User: Which surface of the bacterial DUF1858 domain-containing protein does this antibody Fv cover?

Target: MTREGLIKPEMMVGDVLKEYPAVRGKVKELFGAECLQCRSNRLETILYTSWHKGLDPAQVCRELNAVLKAK

Starting design: VH: QVQLVQSGAEVKKPGSSVKVSCKASGGSFSNYPINWVRQAPGQGLEWMGGINPRLGIPNYAQKFQGRVTITADKSTSTAYMELSSLRSEDTAVYYCARESTDEDYGRGAMDVWGQGTTVTVSS VL: QSVLTQPPSASGTPGQRVTISCSGSSSDIALKDINWYQQLPGTAPKLLIYDNNKRPSGVPDRFSGSKSGTSASLAISGLQSEDEADYYCAAVGLVDRLIVFGGGIKLTVL

Here is the predicted structure of the unmutated complex.
């Protein structure tokens, strides 16, 4: 049985921040404060930014979606 | 200061494999992607693939998918590129290069390069 | 897949300003970070310009980069004989993480 959250690896970081402002703090924690302002990251997918920073994209998405569930 | 030191030149027969090493010193190995770029004689640069050592997950150019294996060993600060089923057109200099993760650099900026490894494929 | 196109060669004389171009085959270049590499004969490539127009420490300010639309340019002012090299533009696909090099341009200093 598979359950998927609303935030997926192929989504752009900028779109996620716009659609789900509640995850802003977790995005800052995982990707750094510069990511919230960086033009390139807003056009990058969660998958690419995670890989570049050495983070597991599936785990990143689980943590972001957990923020949405807790709200 | 970060340096990348590659293994020595190789002469190979068609159909065989080659494995090139790239050892990092003077900096953190696991925080930076390592890319592999080759250059055939008189030709341009060709990206083959890369790996982020923290994840251990490689990314390959479509042309090399199925023939190239890129790995990293964090305990020795060494990345490897293995190319199989060698042909004469695989004769090239193979470079490893570190990709910067500094946000000011943007993406894809290879700021440290190995010296290159010449691989010659001949019968 | 993005394709980066460079003319095969260019030339100039000492003291001249030369401009080396790099064109995308799609709108991807308008959104990508463009990097430039210098390769002197017999040596590994060296990062010359990153993030479209920034210079690493140690690169003289006579090298400058720019981007407009689907085109990127490397300008070299005050051309010197040691600038004779191959120059490559490069970009990263933001979705697929593929790195693409231009075909390279051989700059001859006459």
């Amino acid at each position: 049985m598979t359950r998927e959250g609303l935030i997926k690896p192929e989504m752009m970081v900028g779109d996620v921040l716009k659609e789900y402002p509640a995850v802003r703090g977790k995005v800052k924690e995982l990707f750094g404060a510069e990511c919230l302002q960086c033009r390139s990251n807003r056009l990058e997918t969660i998958l690419y930014t995670s890989w570049h920073k050495g983070l597991d994209p599936a785990q990143v998405c689980r943590e972001l979606n957990a923020v949405l569930k807790a709200k | 200061q970060v340096q990348l030191v590659q293994s020595g030149a190789e002469v190979k027969k068609p159909g065989s494999s080659v494995k090139v090493s790239c050892k990092a010193s003077g900096g953190s190995f696991s925080n930076y992607p390592i890319n592999w770029v080759r250059q055939a004689p008189g030709q341009g640069l060709e990206w083959m693939g890369g790996i982020n050592p923290r994840l251990g997950i490689p990314n390959y150019a479509q042309k090399f998918q199925g023939r190239v294996t890129i790995t990293a060993d964090k305990s020795t600060s060494t990345a490897y590129m293995e190319l199989s089923s060698l042909r004469s057109e695989d004769t090239a200099v193979y470079y490893c290069a570190r990709e910067s993760t500094d946000e000011d650099y943007g993406r894809g900026a290879m700021d440290v390069w190995g010296q290159g490894t010449t691989v010659t494929v001949s019968s | 897949q993005s394709v980066l196109t460079q003319p095969p060669s260019a030339s100039g004389t000492p003291g001249q300003r030369v401009t080396i171009s790099c064109s995308g085959s799609s709108s991807d270049i308008a959104l990508k970070d463009i990097n430039w590499y210098q390769q002197l004969p017999g040596t590994a490539p060296k990062l010359l310009i990153y993030d479209n127009n920034k210079r690493p420490s140690g690169v003289p300010d006579r090298f400058s980069g720019s981007k407009s639309g689907t085109s990127a340019s490397l300008a070299i002012s005050g051309l010197q004989s040691e600038d004779e090299a191959d120059y490559y533009c490069a970009a990263v696909g933001l979705v697929d993480r593929l790195i693409v090099f231009g075909g390279g341009i051989k700059l001859t200093v006459l």

Expert: The modelled site spans helices and loops, mainly from Cys38 to Asp56, with a few residues near Glu10. It mixes aromatic side chains, including Tyr48, Trp51 and His52, with charged ones such as Arg39 and Glu44. Structures and outcomes alike are computed, not measured, and each binding change reflects how a prediction rates that mutant's interface.

Numbering is sequential along each chain. Binder residues are marked heavy or light, and all others are the target's.

User: What happens with heavy arginine 107 to glycine and light aspartate 33 to tryptophan?

Expert: The mutant is predicted to bind more weakly than the start. It removes a charge from each of CDR-H3 and CDR-L1, but neither design has a reliable placement on the target, so contacts cannot explain the drop.

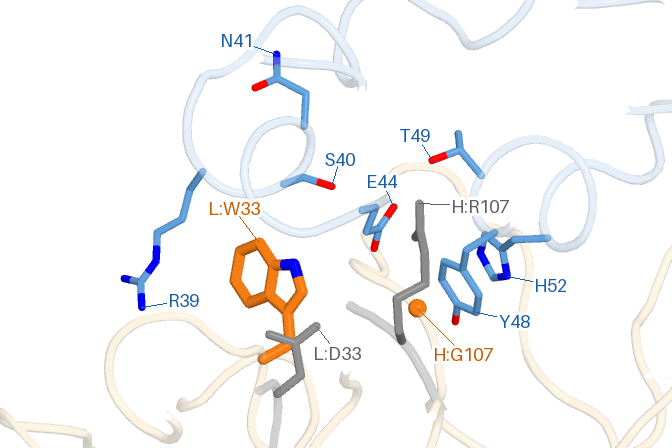
Heavy arginine 107 to glycine and light aspartate 33 to tryptophan near Arg39, Glu44 and Tyr48, with old side chains gray, new ones orange and target residues blue. Each close-up shows one of several predicted models, with close polar atoms joined by dashes; the description keeps to bonds found in a majority of the models.

User: And heavy glycine 50 to leucine with heavy leucine 55 to isoleucine?

Expert: Predicted binding is again weaker. Both substitutions lie in CDR-H2, and the placement is still too uncertain to interpret. The start remains the working design.

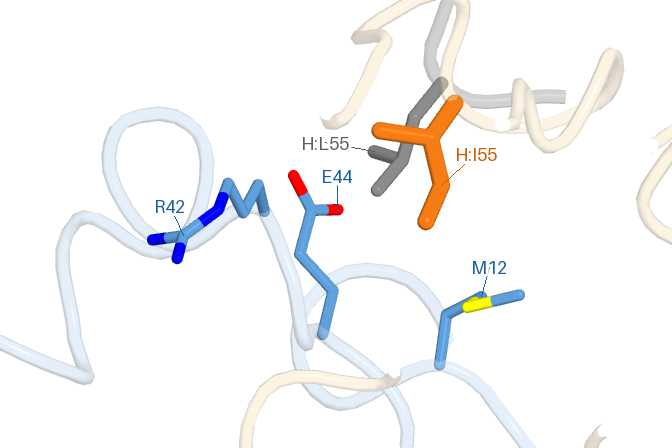
Heavy leucine 55 to isoleucine near Met12, Arg42 and Glu44, with the old binder overlaid on the new pose.

User: What about heavy arginine 107 to histidine and light aspartate 28 to arginine?

Expert: This mutant is predicted to bind far more tightly and becomes the working design. A well-defined pose appears, with heavy His107 hydrogen bonding to Asn41 and resting against Asn41, Glu44 and Tyr48. In CDR-L1, light Arg28 lies against Met12 and forms a salt bridge with Asp15, which an aspartate would tend to repel. Either substitution could account for the gain.

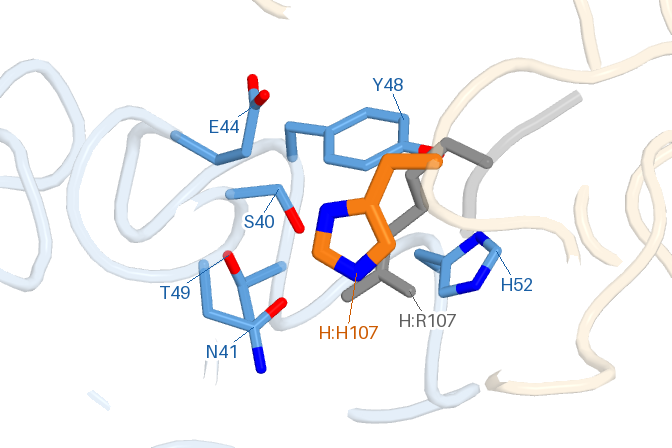
Heavy arginine 107 to histidine, with Asn41, Glu44 and Tyr48.

User: How do heavy proline 33 to tyrosine and heavy glutamate 99 to aspartate fare?

Expert: They give much weaker predicted binding. In the working design, heavy Pro33 of CDR-H1 touches Trp51, while heavy Glu99 of CDR-H3 hydrogen bonds to Tyr48 and His52. The mutant cannot be placed reliably. Tyrosine may crowd Trp51, or the shorter aspartate may fail to reach its partners.

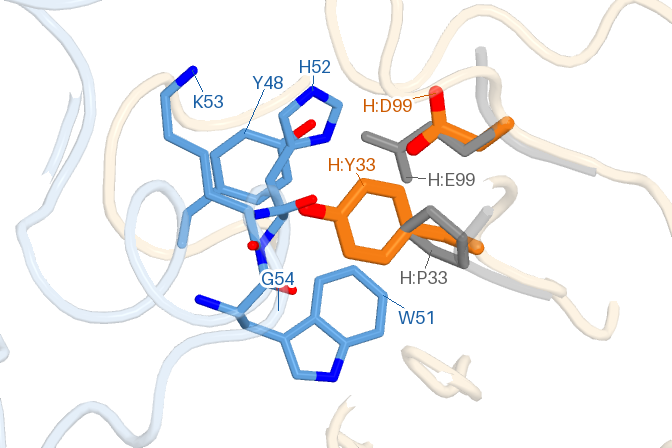
Heavy glutamate 99 to aspartate and heavy proline 33 to tyrosine, overlaid on the earlier pose beside Tyr48, Trp51 and His52.

User: What about heavy isoleucine 57 to leucine with light lysine 32 to tryptophan?

Expert: The Fv is predicted to bind far more weakly, and its pose becomes uncertain. Heavy Ile57 in CDR-H2 contacts Asp56 and hydrogen bonds through its backbone to Trp51. Light Lys32 in CDR-L1 bonds to the Leu43 backbone and pairs with Glu44. Tryptophan cannot supply that salt bridge, a plausible cost, though leucine may also contribute.

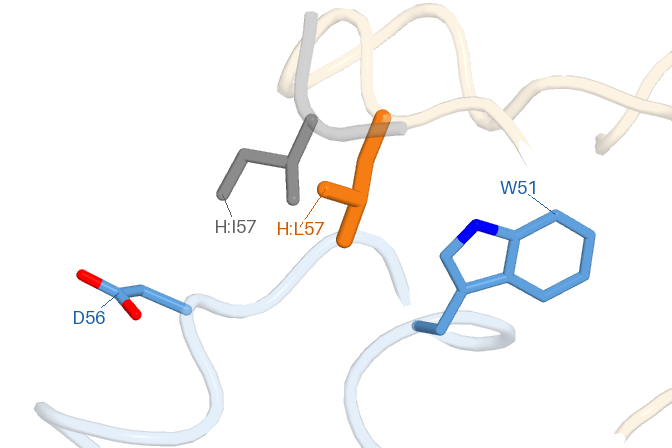
Heavy isoleucine 57 to leucine beside Trp51 and Asp56.

User: And heavy isoleucine 51 to leucine with heavy serine 100 to leucine?

Expert: Predicted binding is essentially unchanged, so the working design stays. Before and after, these positions only graze Trp51 and His52, respectively. Shifts elsewhere may cancel out: heavy His107 gains a hydrogen bond to Glu44, for example, while heavy Glu99 loses its packing against Tyr48 and His52.

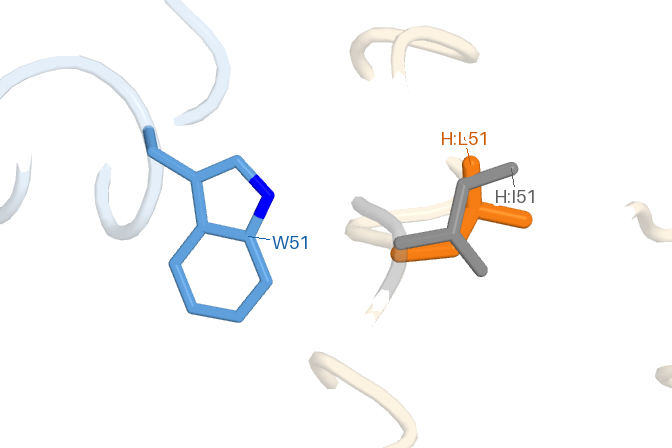
Heavy isoleucine 51 to leucine near Trp51.

User: What comes of heavy glutamate 99 to methionine and heavy glutamate 103 to aspartate?

Expert: Tighter binding is predicted, and both CDR-H3 substitutions are kept. Heavy Met99 gives up the hydrogen bonds but lies against Tyr48, Trp51 and His52, rings that should suit a flexible, nonpolar side chain. Heavy Glu103 sits near the similarly charged Glu34, whereas heavy Asp103 has no consistent contact, which may ease repulsion. Heavy Asp102 also gains a salt bridge to Lys53. The two substitutions' effects cannot be separated here.

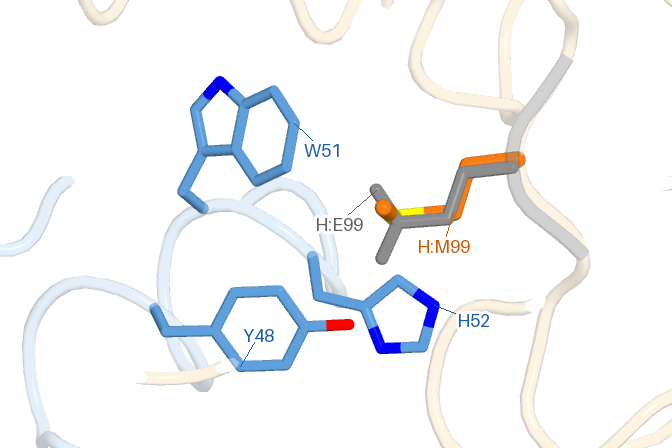
Heavy glutamate 99 to methionine among Tyr48, Trp51 and His52.

User: How about heavy leucine 55 to glycine and heavy asparagine 59 to isoleucine?

Expert: The mutant is predicted to bind about as tightly as the working design and is not kept. Heavy Leu55 covers the target's Gly54, Leu55 and Asp56, while glycine merely brushes Gly54. Also in CDR-H2, heavy Ile59 settles against Leu47 and Trp51, which asparagine hardly reaches. A loss and a gain may be offsetting each other.

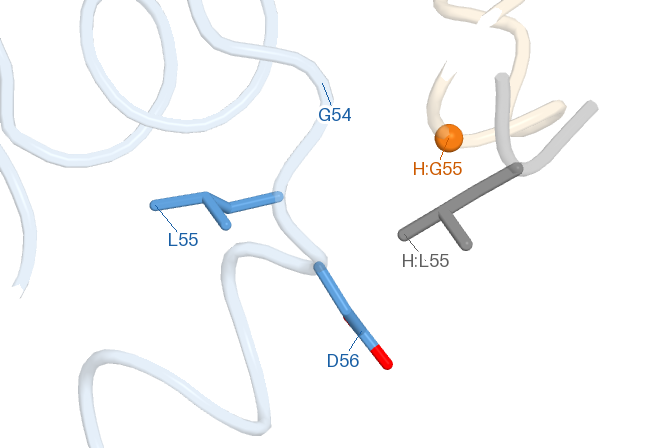
Heavy leucine 55 to glycine opposite the target's Gly54, Leu55 and Asp56.

User: And heavy arginine 54 to serine with light leucine 94 to valine?

Expert: Predicted binding holds level, and neither is adopted. Serine loosens the CDR-H2 contact with Gly54, and light position 94 in CDR-L3 only skims Thr45 with either side chain. Both positions seem peripheral.

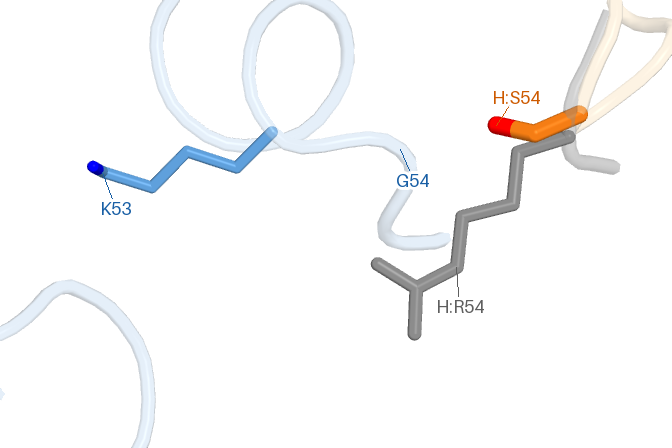
Heavy arginine 54 to serine near Lys53 and Gly54.

User: What happens with heavy glycine 50 to methionine and heavy methionine 99 to tryptophan?

Expert: This mutant is predicted to bind much more weakly, with no dependable pose. Heavy Gly50 sits just at the edge of Trp51, and heavy Met99 already fits against the aromatic cluster. Enlarging both probably overfills that space.

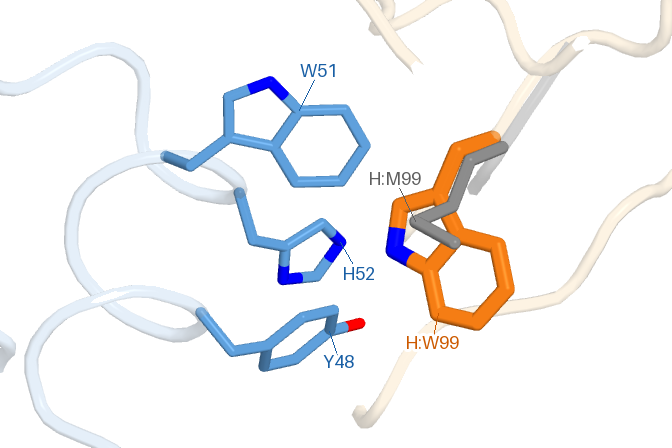
Heavy methionine 99 to tryptophan, overlaid on the earlier pose beside Tyr48, Trp51 and His52.

User: What about heavy isoleucine 57 to lysine and light aspartate 33 to threonine?

Expert: The prediction is weaker binding. Heavy Lys57 forms a salt bridge with Asp56 but lacks isoleucine's backbone hydrogen bond to Trp51. Light Thr33 scarcely meets Ser40, where aspartate has both packing and a backbone hydrogen bond. The new charge pair apparently does not repay those losses.

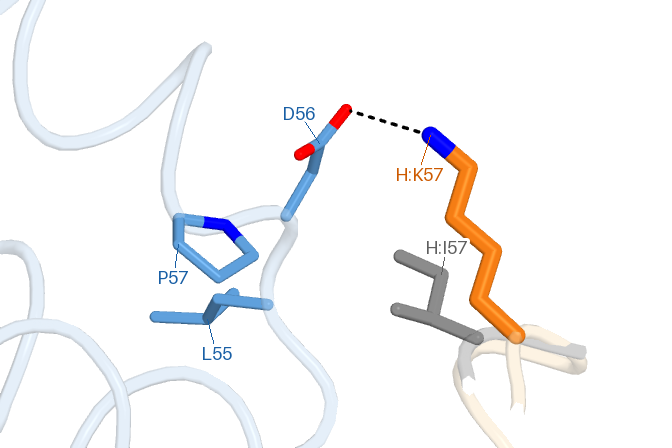
Heavy isoleucine 57 to lysine beside the target's Leu55, Asp56 and Pro57.

User: And heavy glycine 106 to leucine with heavy glycine 108 to leucine?

Expert: Far weaker binding is predicted, and the placement turns unreliable. These glycines flank heavy His107 and make only faint contact, both with His52 and the second also with Tyr48. CDR-H3 may need the small size or backbone freedom of at least one.

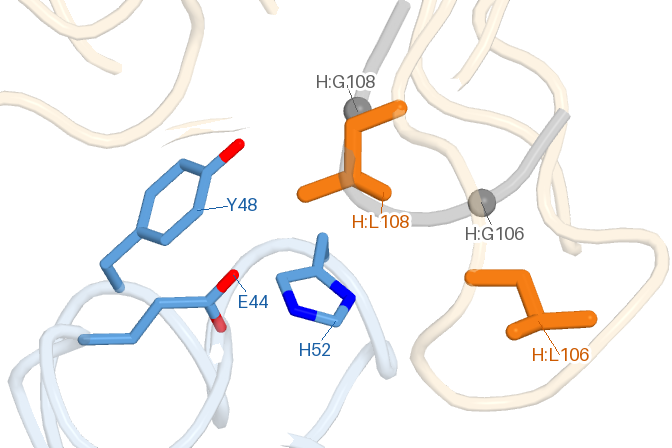
Heavy glycine 106 to leucine and heavy glycine 108 to leucine near Glu44, Tyr48 and His52.

User: How does heavy asparagine 59 to isoleucine do alongside light alanine 30 to glycine?

Expert: It is predicted to bind more tightly, and the pair joins the working design. Heavy Ile59 turns a glancing contact with Trp51 into nonpolar packing. Light position 30 in CDR-L1 has no lasting contact either way, but glycine could act through loop shape, so the credit stays with the pair.

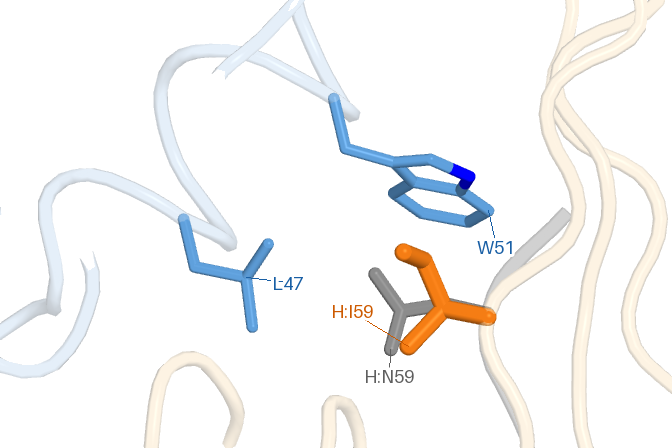
Heavy asparagine 59 to isoleucine beside Leu47 and Trp51.

User: What about heavy proline 33 to threonine and heavy glycine 50 to phenylalanine?

Expert: Predicted binding falls sharply, and no clear pose remains. Heavy Pro33 rests against Trp51 and His52, with heavy Gly50 just reaching Trp51. A phenyl ring may not fit there. Every mutant that enlarges heavy position 50 fares worse, though each also carries a second substitution.

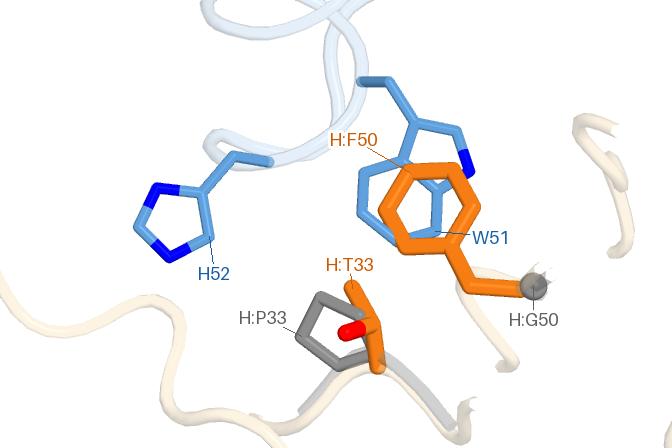
Heavy proline 33 to threonine and heavy glycine 50 to phenylalanine, overlaid on the earlier pose beside Trp51 and His52.

User: And heavy proline 33 to isoleucine with heavy methionine 99 to glutamate?

Expert: This mutant is predicted to bind more weakly. Heavy Ile33 keeps proline's contacts with Trp51 and His52. Heavy Glu99 regains a hydrogen bond to Tyr48 but loses methionine's packing across the aromatic cluster, which may be the costlier change. A backbone hydrogen bond between light Gly93 and Thr45 also disappears.

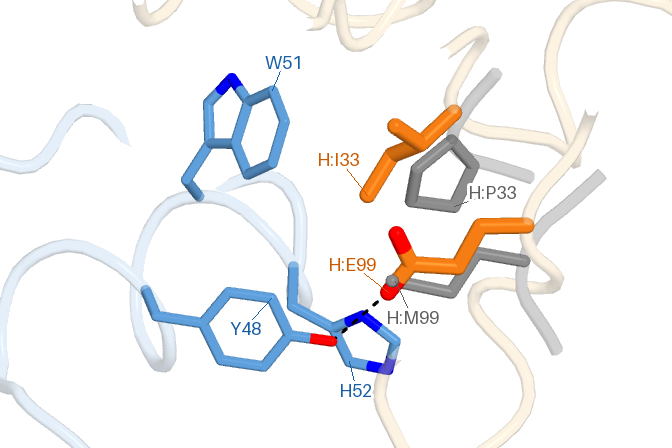
Heavy methionine 99 to glutamate and heavy proline 33 to isoleucine beside Tyr48, Trp51 and His52.

User: What about heavy leucine 55 to glycine with heavy serine 100 to aspartate?

Expert: Binding is expected to weaken. Heavy Asp100 keeps serine's backbone hydrogen bond to His52, but glycine again gives up the packing across the target's Gly54, Leu55 and Asp56. With heavy Ile59 already present, there may be no fresh gain to offset the missing leucine, though the added charge could matter too.

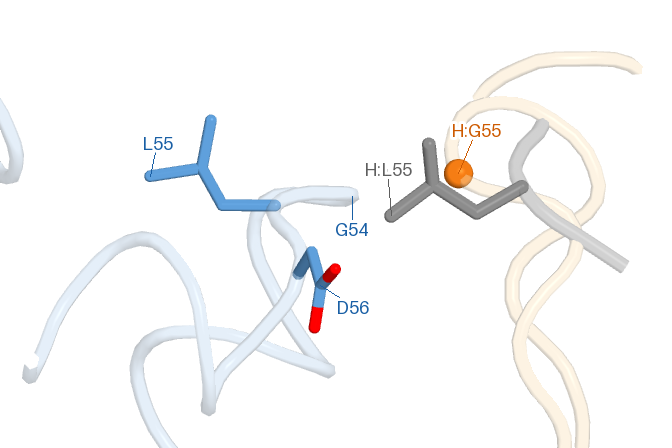
Heavy leucine 55 to glycine facing the target's Gly54, Leu55 and Asp56.

User: How do heavy proline 33 to isoleucine and light arginine 97 to serine fare?

Expert: The mutant is predicted to bind more tightly and becomes the working design. Heavy Ile33 again lies against Trp51 and His52. Light position 97 has no persistent contact before or after, but nearby light Val95 now meets Glu10 and Leu47, suggesting that CDR-L3 settles differently. The gain comes despite some losses, including the salt bridge from light Arg28 to Asp15, so the contacts explain it only partly.

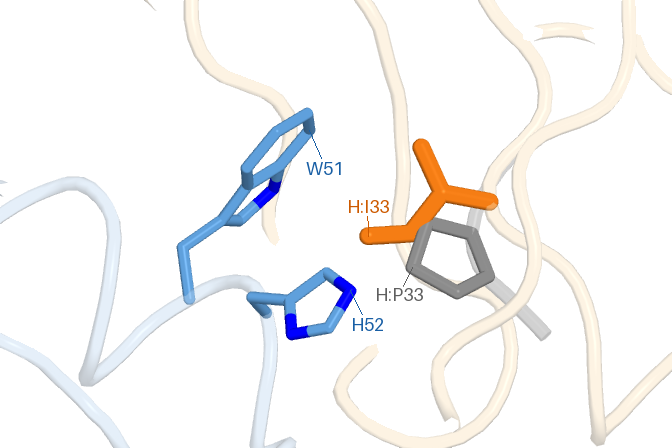
Heavy proline 33 to isoleucine beside Trp51 and His52.

User: And heavy isoleucine 33 to leucine with light valine 92 to proline?

Expert: Much weaker binding is predicted. Heavy Leu33 still touches Trp51 and His52, but light Pro92 meets Glu44 where valine meets Tyr48. Light Leu31 and light Asp33 lose their bonds to Arg39, and heavy Ile57 loses its bond to Trp51. Proline may distort CDR-L3 and shift the interface, though leucine could share the blame.

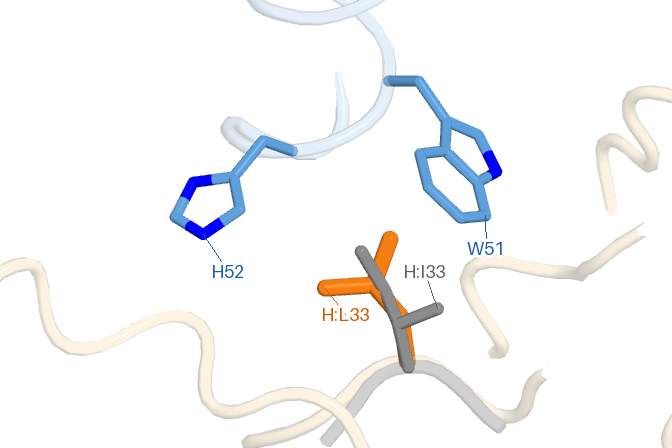
Heavy isoleucine 33 to leucine beside Trp51 and His52.

User: Which design comes out best overall?

Expert: The working design, predicted to bind far more tightly than the start. It carries heavy Ile33, Ile59, Met99, Asp103 and His107, with light Arg28, Gly30 and Ser97.

Final design: VH: QVQLVQSGAEVKKPGSSVKVSCKASGGSFSNYIINWVRQAPGQGLEWMGGINPRLGIPIYAQKFQGRVTITADKSTSTAYMELSSLRSEDTAVYYCARMSTDDDYGHGAMDVWGQGTTVTVSS VL: QSVLTQPPSASGTPGQRVTISCSGSSSRIGLKDINWYQQLPGTAPKLLIYDNNKRPSGVPDRFSGSKSGTSASLAISGLQSEDEADYYCAAVGLVDSLIVFGGGIKLTVL

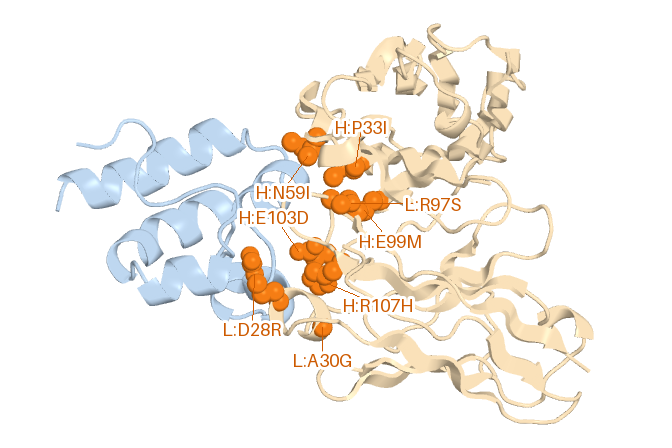
The whole final complex, with the target pale blue, the binder pale orange and side chains that differ from the start as orange spheres.

User: What does this target want from a binder?

Expert: The predictions favor medium-sized nonpolar side chains around Leu47, Tyr48, Trp51 and His52, supplied by heavy Ile33, Ile59 and Met99 and light Val92, Val95 and Leu98. Heavy Leu55 and Ile57 extend that cover toward Asp56. Polar partners suit the other side: light Asp33 for Arg39 and Ser40, light Lys32 for the Leu43 backbone, and heavy His107 beside Ser40.

Because substitutions come in pairs, individual preferences are inferences. Still, the predictions favor keeping glycine at heavy 50, 106 and 108, and avoiding large aromatics at heavy 33 and 99, acids at heavy 99, proline at light 92, and loss of the charged residues at light 32 and 33.